# Side-chain recognition at the surface of gp36

The target is the Mu-like prophage protein gp36 from Akkermansia.

Target sequence: MWEPLTEDVLNQVLNAGELASVTRDRAQVQPDPIPGILAETAATIRSRIASGGRTKLQGGPDCIPGELMAEAGAIVRYRVLVRFALAMTEERVGEWKHANEVLRELSSGSYVIADDASGKTPSPHYSGRPPRWGMSRHGGVM

Starting minibinder sequence: DFEDYLRDMLEALRNEDDEELRERRDNVKRFLKLIKDDGDGDDDDTRESRYILRQRLRRVEYILDDGDDDDDDDDDQ

Backbone model:
């Protein structure tokens, strides 16, 4: 199911202090940069999906697959932190890099969007989250 | 318009006190380090980000230098 990428994502990816800073600073500039960040992010995701050639775009220009909303949030957050000069962390850079990796996989056709694959699921044993490469398996199975 | 946004954001920095400006400077410097060291660096998003961050850094440092009375003397004084 494809959903619009809206400002609600900011509430999901920014803390209260960051939200307050964004709200104050966006009121002091013209044009407000937030709608543009959202529109560019949705357009980027849609372009990557189209380039992959596996999935027809759905909905209006602001709509993305709901399963990509976390990746969209990481990208929106990255762009907001850049434009508002807020503190960046290694964790947030990592989430942004992961989102970009997903976008690259969409462009190559390696990522299958679940909605498009409903009639031809090649394998449902993709279960649980595999560890990222570079992380050692230790500390038990929990 | 991106240029209008950047101008307005840079102008708004004149209203911040030195502590806020130093925080922004430190945030921007850390940000540039995080994306420089880790990136293959060629995508448009990273390139645009560096441009924006460098413009902010230049402006913040200009304001702080002017307000600090720390001239650009090379220490020969």
């Amino acid at each position: 199911m494809w959903e619009p990428l809206t400002e609600d994502v900011l509430n999901q990816v920014l803390n209260a202090g960051e939200l307050a800073s964004v709200t104050r600073d966006r009121a002091q500039v013209q044009p407000d940069p937030i709608p543009g960040i959202l529109a560019e992010t949705a357009a980027t995701i849609r372009s990557r999906i189209a380039s992959g050639g596996r999935t027809k775009l759905q909905g209006g220009p602001d709509c993305i697959p709901g399963e990509l909303m976390a990746e969209a949030g990481a990208i929106v957050r990255y762009r907001v932190l850049v434009r508002f000069a807020l503190a960046m962390t290694e964790e947030r850079v990592g989430e942004w890099k992961h989102a970009n990796e997903v976008l690259r996989e969409l462009s190559s056709g390696s990522y299958v969007i679940a909605d498009d694959a409903s009639g031809k699921t090649p394998s449902p044993h993709y279960s649980g989250r595999p560890p990222r490469w570079g992380m050692s398996r230790h500390g038990g199975v929990m | 318009d991106f240029e209008d946004y950047l101008r307005d954001m840079l102008e708004a920095l004149r209203n911040e006190d030195d502590e806020e400006l130093r925080e922004r400077r430190d945030n921007v410097k850390r940000f540039l380090k995080l994306i420089k060291d880790d990136g293959d660096g060629d995508d448009d998003d990273t390139r645009e980000s560096r441009y924006i961050l460098r413009q902010r850094l230049r402006r913040v440092e200009y304001i702080l230098d002017d307000g600090d009375d720390d001239d650009d003397d090379d220490d020969d004084q």

All structures here are computed, and the effects on binding are estimates from them that no experiment has tested.

## The hydrophobic center and target R83

The variant combining F2M, D4Y, F31Y and D38N is a poorer predicted binder than the starting design, which remains the incumbent. Originally, binder F31 in helix 2 rests against target Y78, L81, V82 and M88, and binder D38 forms a salt bridge with target K97. Binder F2 and D4 only graze the surface. A hydroxyl in the hydrophobic patch or the loss of a charge could be costly, but the variant has no reliable placement from which to judge.

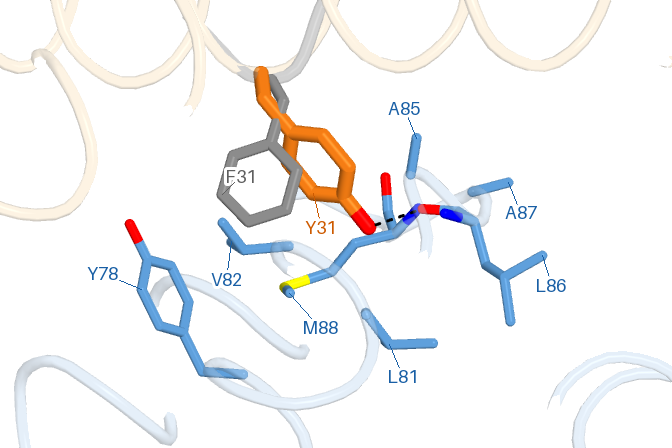
F31Y near target Y78, L81, V82 and M88, with the old side chain gray, the new one orange and target residues blue. Here and below, any dashes link polar atoms that lie close in one sampled model; the discussion ignores those that don't recur across predictions.

Y5H, in helix 1, is computed to be favorable and becomes the incumbent. The tyrosine lies against target P33 and R83 and hydrogen-bonds to the R83 backbone, whereas histidine only brushes target Q30 and R83. Elsewhere, binder E20 gains a salt bridge with target R24, binder R24 and V28 meet target A85, and binder D8 loses a hydrogen bond. The benefit may therefore come from how the rest of the binder settles.

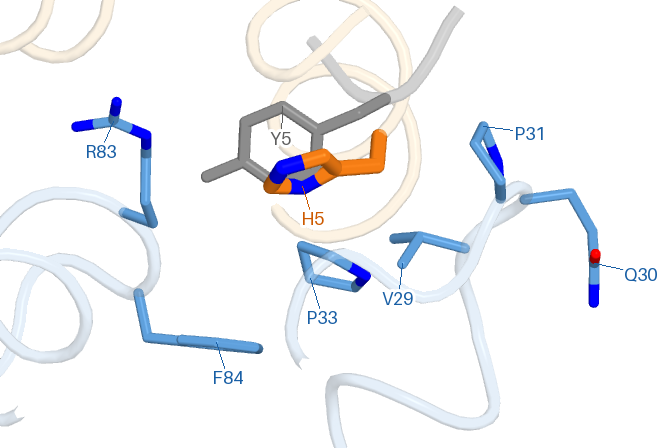
Y5H beside target Q30, P33 and R83.

With R24A, F31L, D40Y and D43E together, predicted binding is far weaker, and the variant is dropped. In the incumbent, binder R24 pairs with target D25 and hydrogen-bonds to the backbone of target F84. Alanine can do neither. The set also shrinks the central ring and alters a binder loop where D43 bonds to target N100. No dependable arrangement emerges, and the blame cannot be divided.

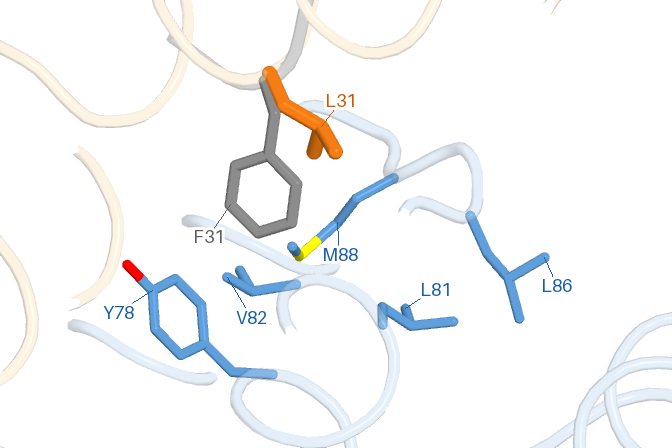
F31L near target Y78, L81, V82 and M88.

M9K is computed to be unfavorable and is not kept. The helix 1 methionine nestles against target D25, V29 and F84, while lysine finds no lasting partner. The binder shifts, and its R24 loses the bond to target F84. A charged tip probably suits this largely nonpolar spot badly.

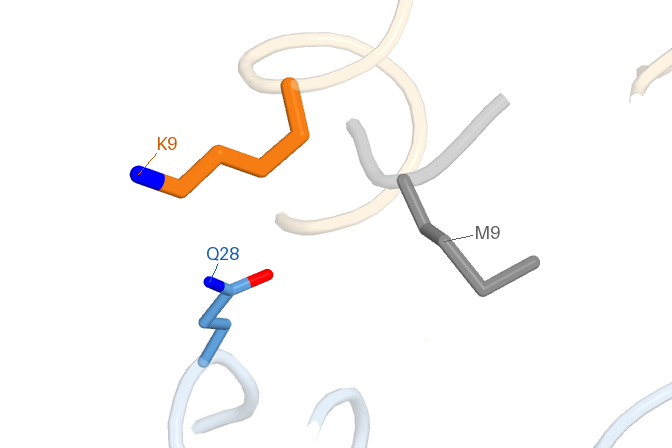
M9K near target Q28, with the old binder laid onto the new pose.

E48F gives a much poorer predicted binder, so the incumbent stands. The helix 3 glutamate forms a salt bridge with target R83, and with phenylalanine the complex cannot be modeled with confidence. Losing the charge pair, adding a bulky ring, or both could be responsible.

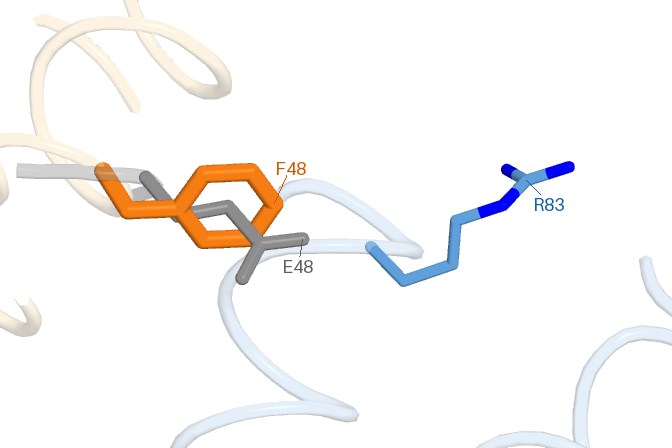
E48F beside target R83.

Predicted binding is stronger with F31T, which is carried forward. Of the ring's hydrophobic partners, the small threonine keeps only target M88. However, binder I35, D45 and S49 now reach target V93, N100 and W96, respectively, although D45 gives up its salt bridge with target R79. Removing bulk may let the helices settle toward target W96.

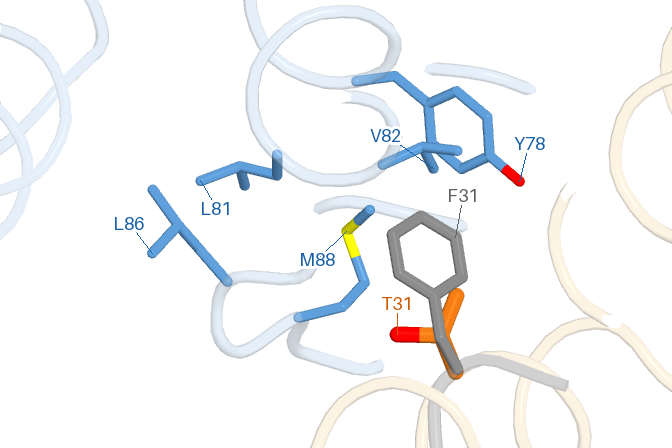
F31T facing target Y78, L81, V82 and M88.

## Helix 2 and the start of helix 3

N27F makes a poorer predicted binder and is set aside. The helix 2 asparagine lies along target L86 and A87 and hydrogen-bonds to the backbone of target A85. Phenylalanine covers the same loop without that bond, and binder A12 loses touch with target Q28. The large ring may be an awkward fit here.

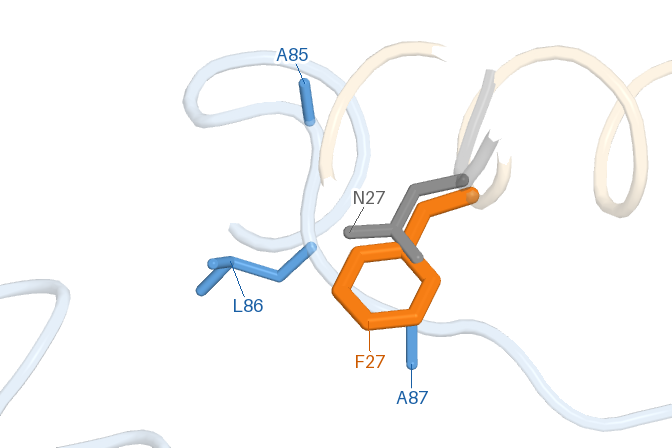
N27F along target A85, L86 and A87.

D38H leaves predicted binding about the same and is not adopted. By this stage the aspartate, late in helix 2, has no persistent partner. Histidine reaches target V93 and K97, but the contact between binder A12 and target Q28 disappears, so gain and loss may cancel.

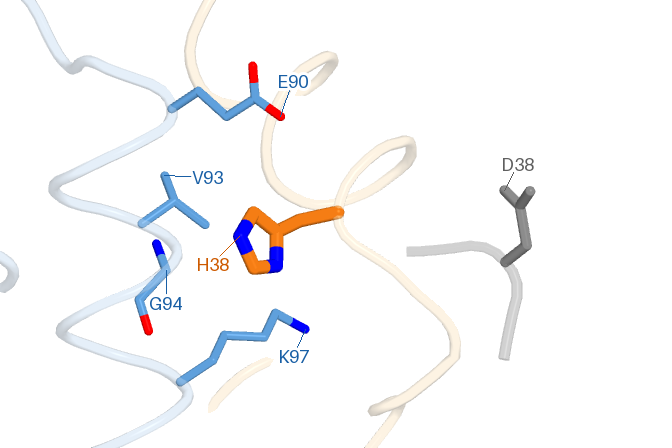
D38H near target E90, V93 and K97, with the old binder laid onto the new pose.

The pair D45G and T46S is computed to be unfavorable and is discarded. Early in helix 3, binder D45 leans on target W96 and N100, while T46 skims W96. The smaller replacements only graze target Y78 and W96, and binder S49 loses W96 too. Despite gains elsewhere, thinner coverage of these rings, or glycine's tendency to loosen a helix, may account for the result.

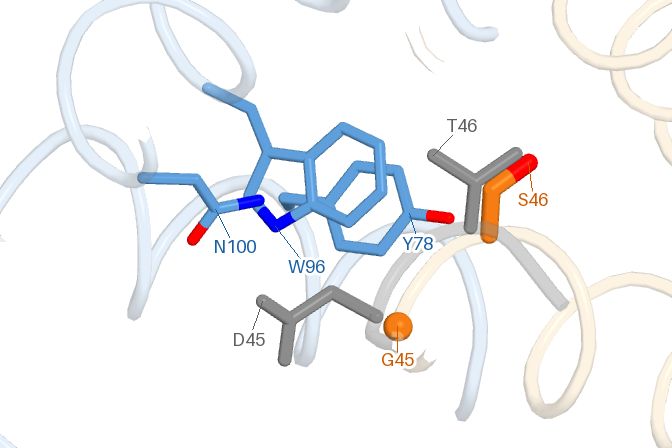
D45G and T46S near target Y78, W96 and N100.

D37N is computed to be essentially neutral, and the incumbent is unchanged. Neither side chain engages the target steadily from this helix 2 position, and a new contact between binder F2 and target R83 brings no evident benefit.

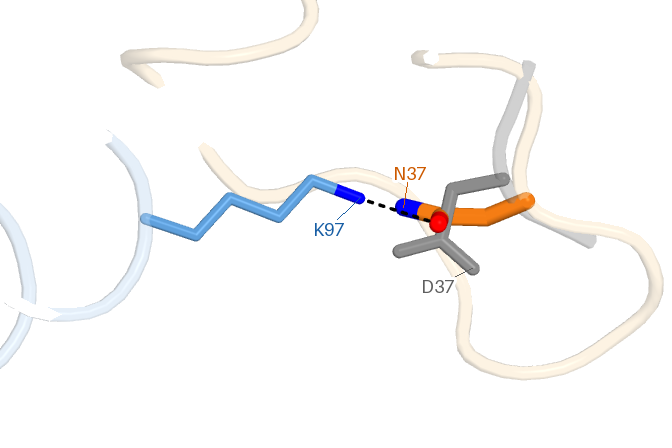
D37N near target K97.

Together, D45E and T46V yield a better predicted binder and the new incumbent. The longer glutamate restores the salt bridge to target R79 and lies against target Y78 and W96. Valine, with a methyl in place of threonine's hydroxyl, makes firmer contact with W96. As the binder shifts, its S49 and I52 meet target V82, while its M9 leaves target V29 and F84. Both substitutions make chemical sense, but their contributions cannot be separated.

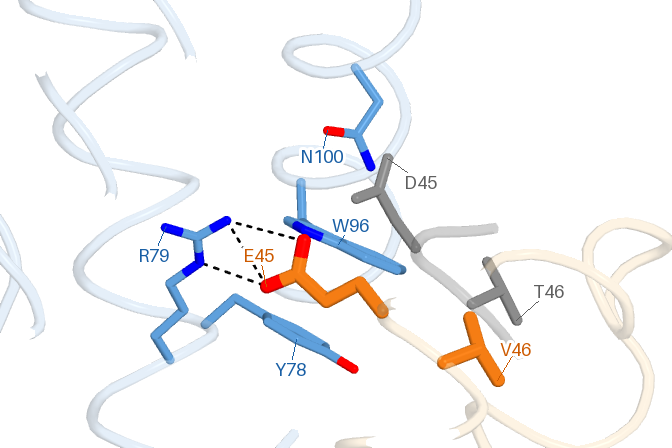
D45E and T46V near target Y78, R79 and W96.

## Helix 2 against target M88

The reversion T31F weakens predicted binding, so threonine stays. The ring adds target L81 and V82 to the contact with M88. Yet binder N27 loses its hydrogen bond to target A85 and its contact with L86, and binder V28 also leaves A85. Binder R24 takes up a bond to the A85 backbone, apparently without making up for the disturbance.

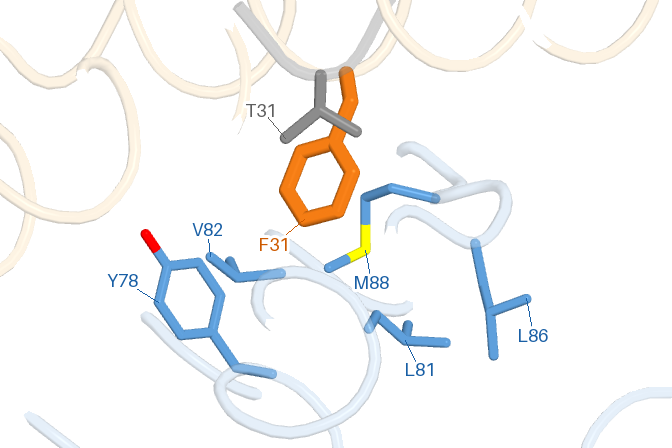
T31F facing target L81, V82 and M88.

Pairing T31F with I35L is also computed to be unfavorable, and neither is kept. The ring now reaches target Y78 as well, while binder position 35 goes from brushing target Y78 and V93 to brushing only Y78. Binder N27 again loses its bond to target A85, which suggests the neighboring leucine does not help accommodate the ring.

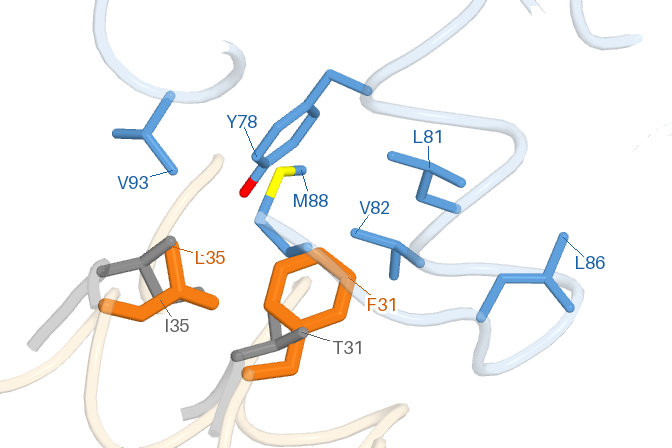
T31F and I35L near target Y78, V82, M88 and V93.

Predicted binding is far weaker with E20P, R30A, L34V and I35V, all in helix 2, and the incumbent holds. Proline removes the salt bridge to target R24 and may disturb the helix, while alanine gives up a light touch on target M88. Both valines still meet the target around M88, but binder N27 loses its bond to target A85 and binder I52 leaves target V82. No single cause can be isolated.

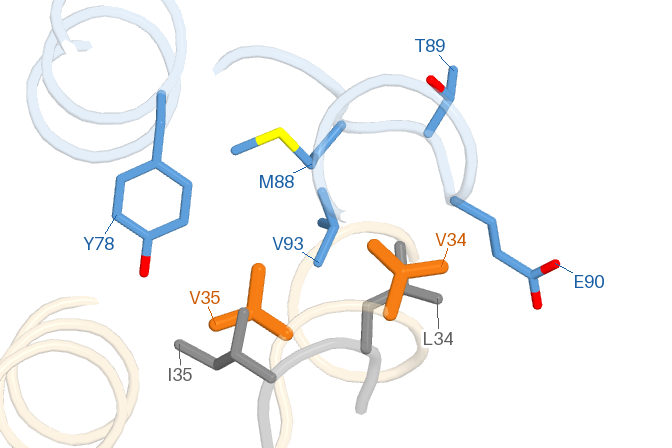
L34V and I35V near target Y78, M88, E90 and V93.

## The flanks and center of the interface

The combination of F2L, L13F, D38H and R56F is a better predicted binder and takes over as incumbent. Three previously idle binder positions now take part: L2 grazes target R83, F13 meets target D25, and H38 touches target E90 while its backbone bonds to target K97. In helix 3, F56 keeps the contact with target A85 but lacks arginine's hydrogen bond to the target R83 backbone, which binder H5 now engages. D38H alone made little difference in an earlier background, and the credit here belongs to the set.

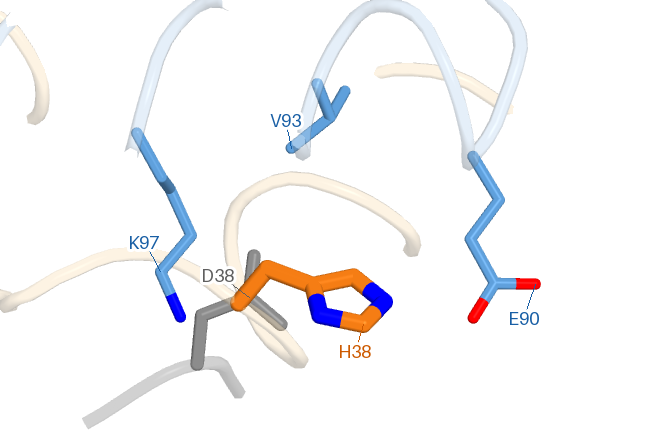
D38H near target E90, V93 and K97.

On this incumbent, T31F is computed to be favorable and is retained. The ring extends the contact from target M88 to Y78, L81 and V82, this time without costing binder N27 its hydrogen bond. Binder H5 gains target P33 and binder F56 gains target R83, although binder F13 leaves target D25. The preceding substitutions seem to let the ring fill the patch with less disruption.

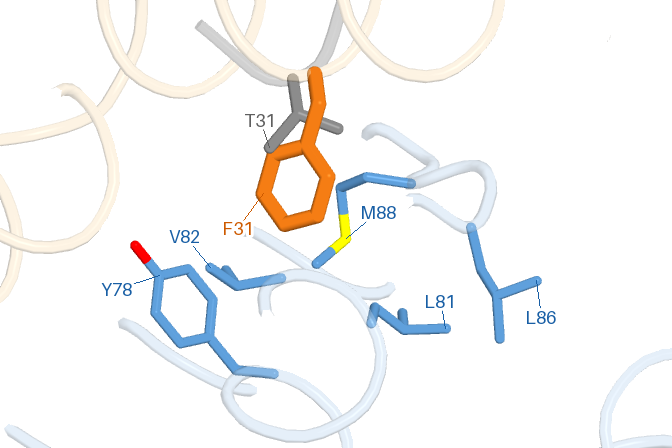
T31F against target Y78, L81, V82 and M88.

N27I produces no clear change in predicted binding, so asparagine remains. Isoleucine keeps the contacts with target L86 and A87 but cannot hydrogen-bond to target A85. Binder R24 picks up that backbone while losing its salt bridge to target D25. The asparagine's bond is thus dispensable here, and its loss may not fully explain the earlier setbacks.

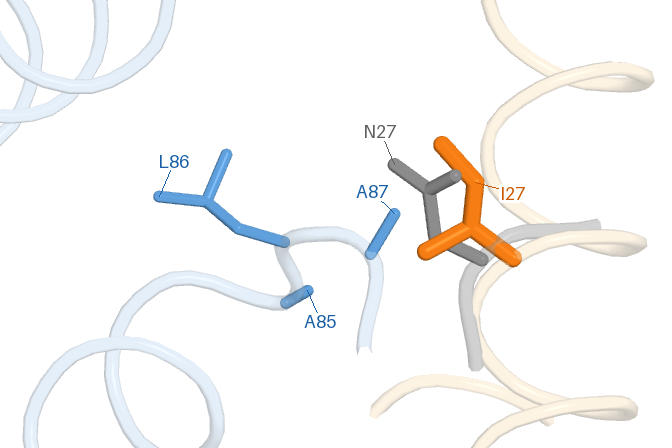
N27I along target A85, L86 and A87.

## What gp36 favors in a binder

The best design carries F2L, Y5H, L13F, D38H, D45E, T46V and R56F, with F31 restored. It is a far better predicted binder than the starting design, and its interface is modeled with confidence.

Final sequence: DLEDHLRDMLEAFRNEDDEELRERRDNVKRFLKLIKDHGDGDDDEVRESRYILRQFLRRVEYILDDGDDDDDDDDDQ

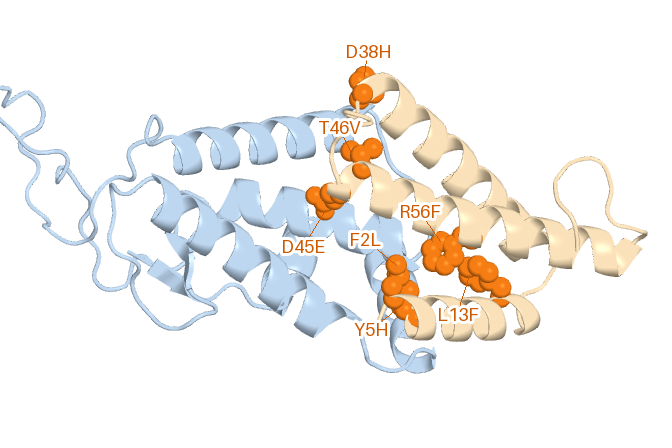
The final complex, with the target pale blue, the binder pale orange and side chains that differ from the start shown as orange spheres.

The predictions favor a nonpolar center, with binder F31, L34, I52 and L53 covering the target surface from Y78 and V82 to M88 and V93. Position 31 depends on context: threonine does better in earlier backgrounds, and phenylalanine after the flanks change. On helix 1, histidine is preferred to tyrosine at 5, and methionine to lysine at 9, near target V29 and F84. On helix 3, the favored pairing is glutamate at 45, which reaches target R79, and valine at 46, against target W96.

Around this center, the best model has binder E20 and R24 pairing with target R24 and D25, respectively. Binder H5, R24 and N27 bond to the target backbone from R83 to A85, though isoleucine also serves at 27. Binder H38 and F56 add contacts at the edges.

The predictions argue against lysine at binder position 9, phenylalanine at 27 or especially 48, and shrinking 45 and 46 together. Sets that strip the charge from binder position 20 or 24 also fare very badly, though neither change is tested alone.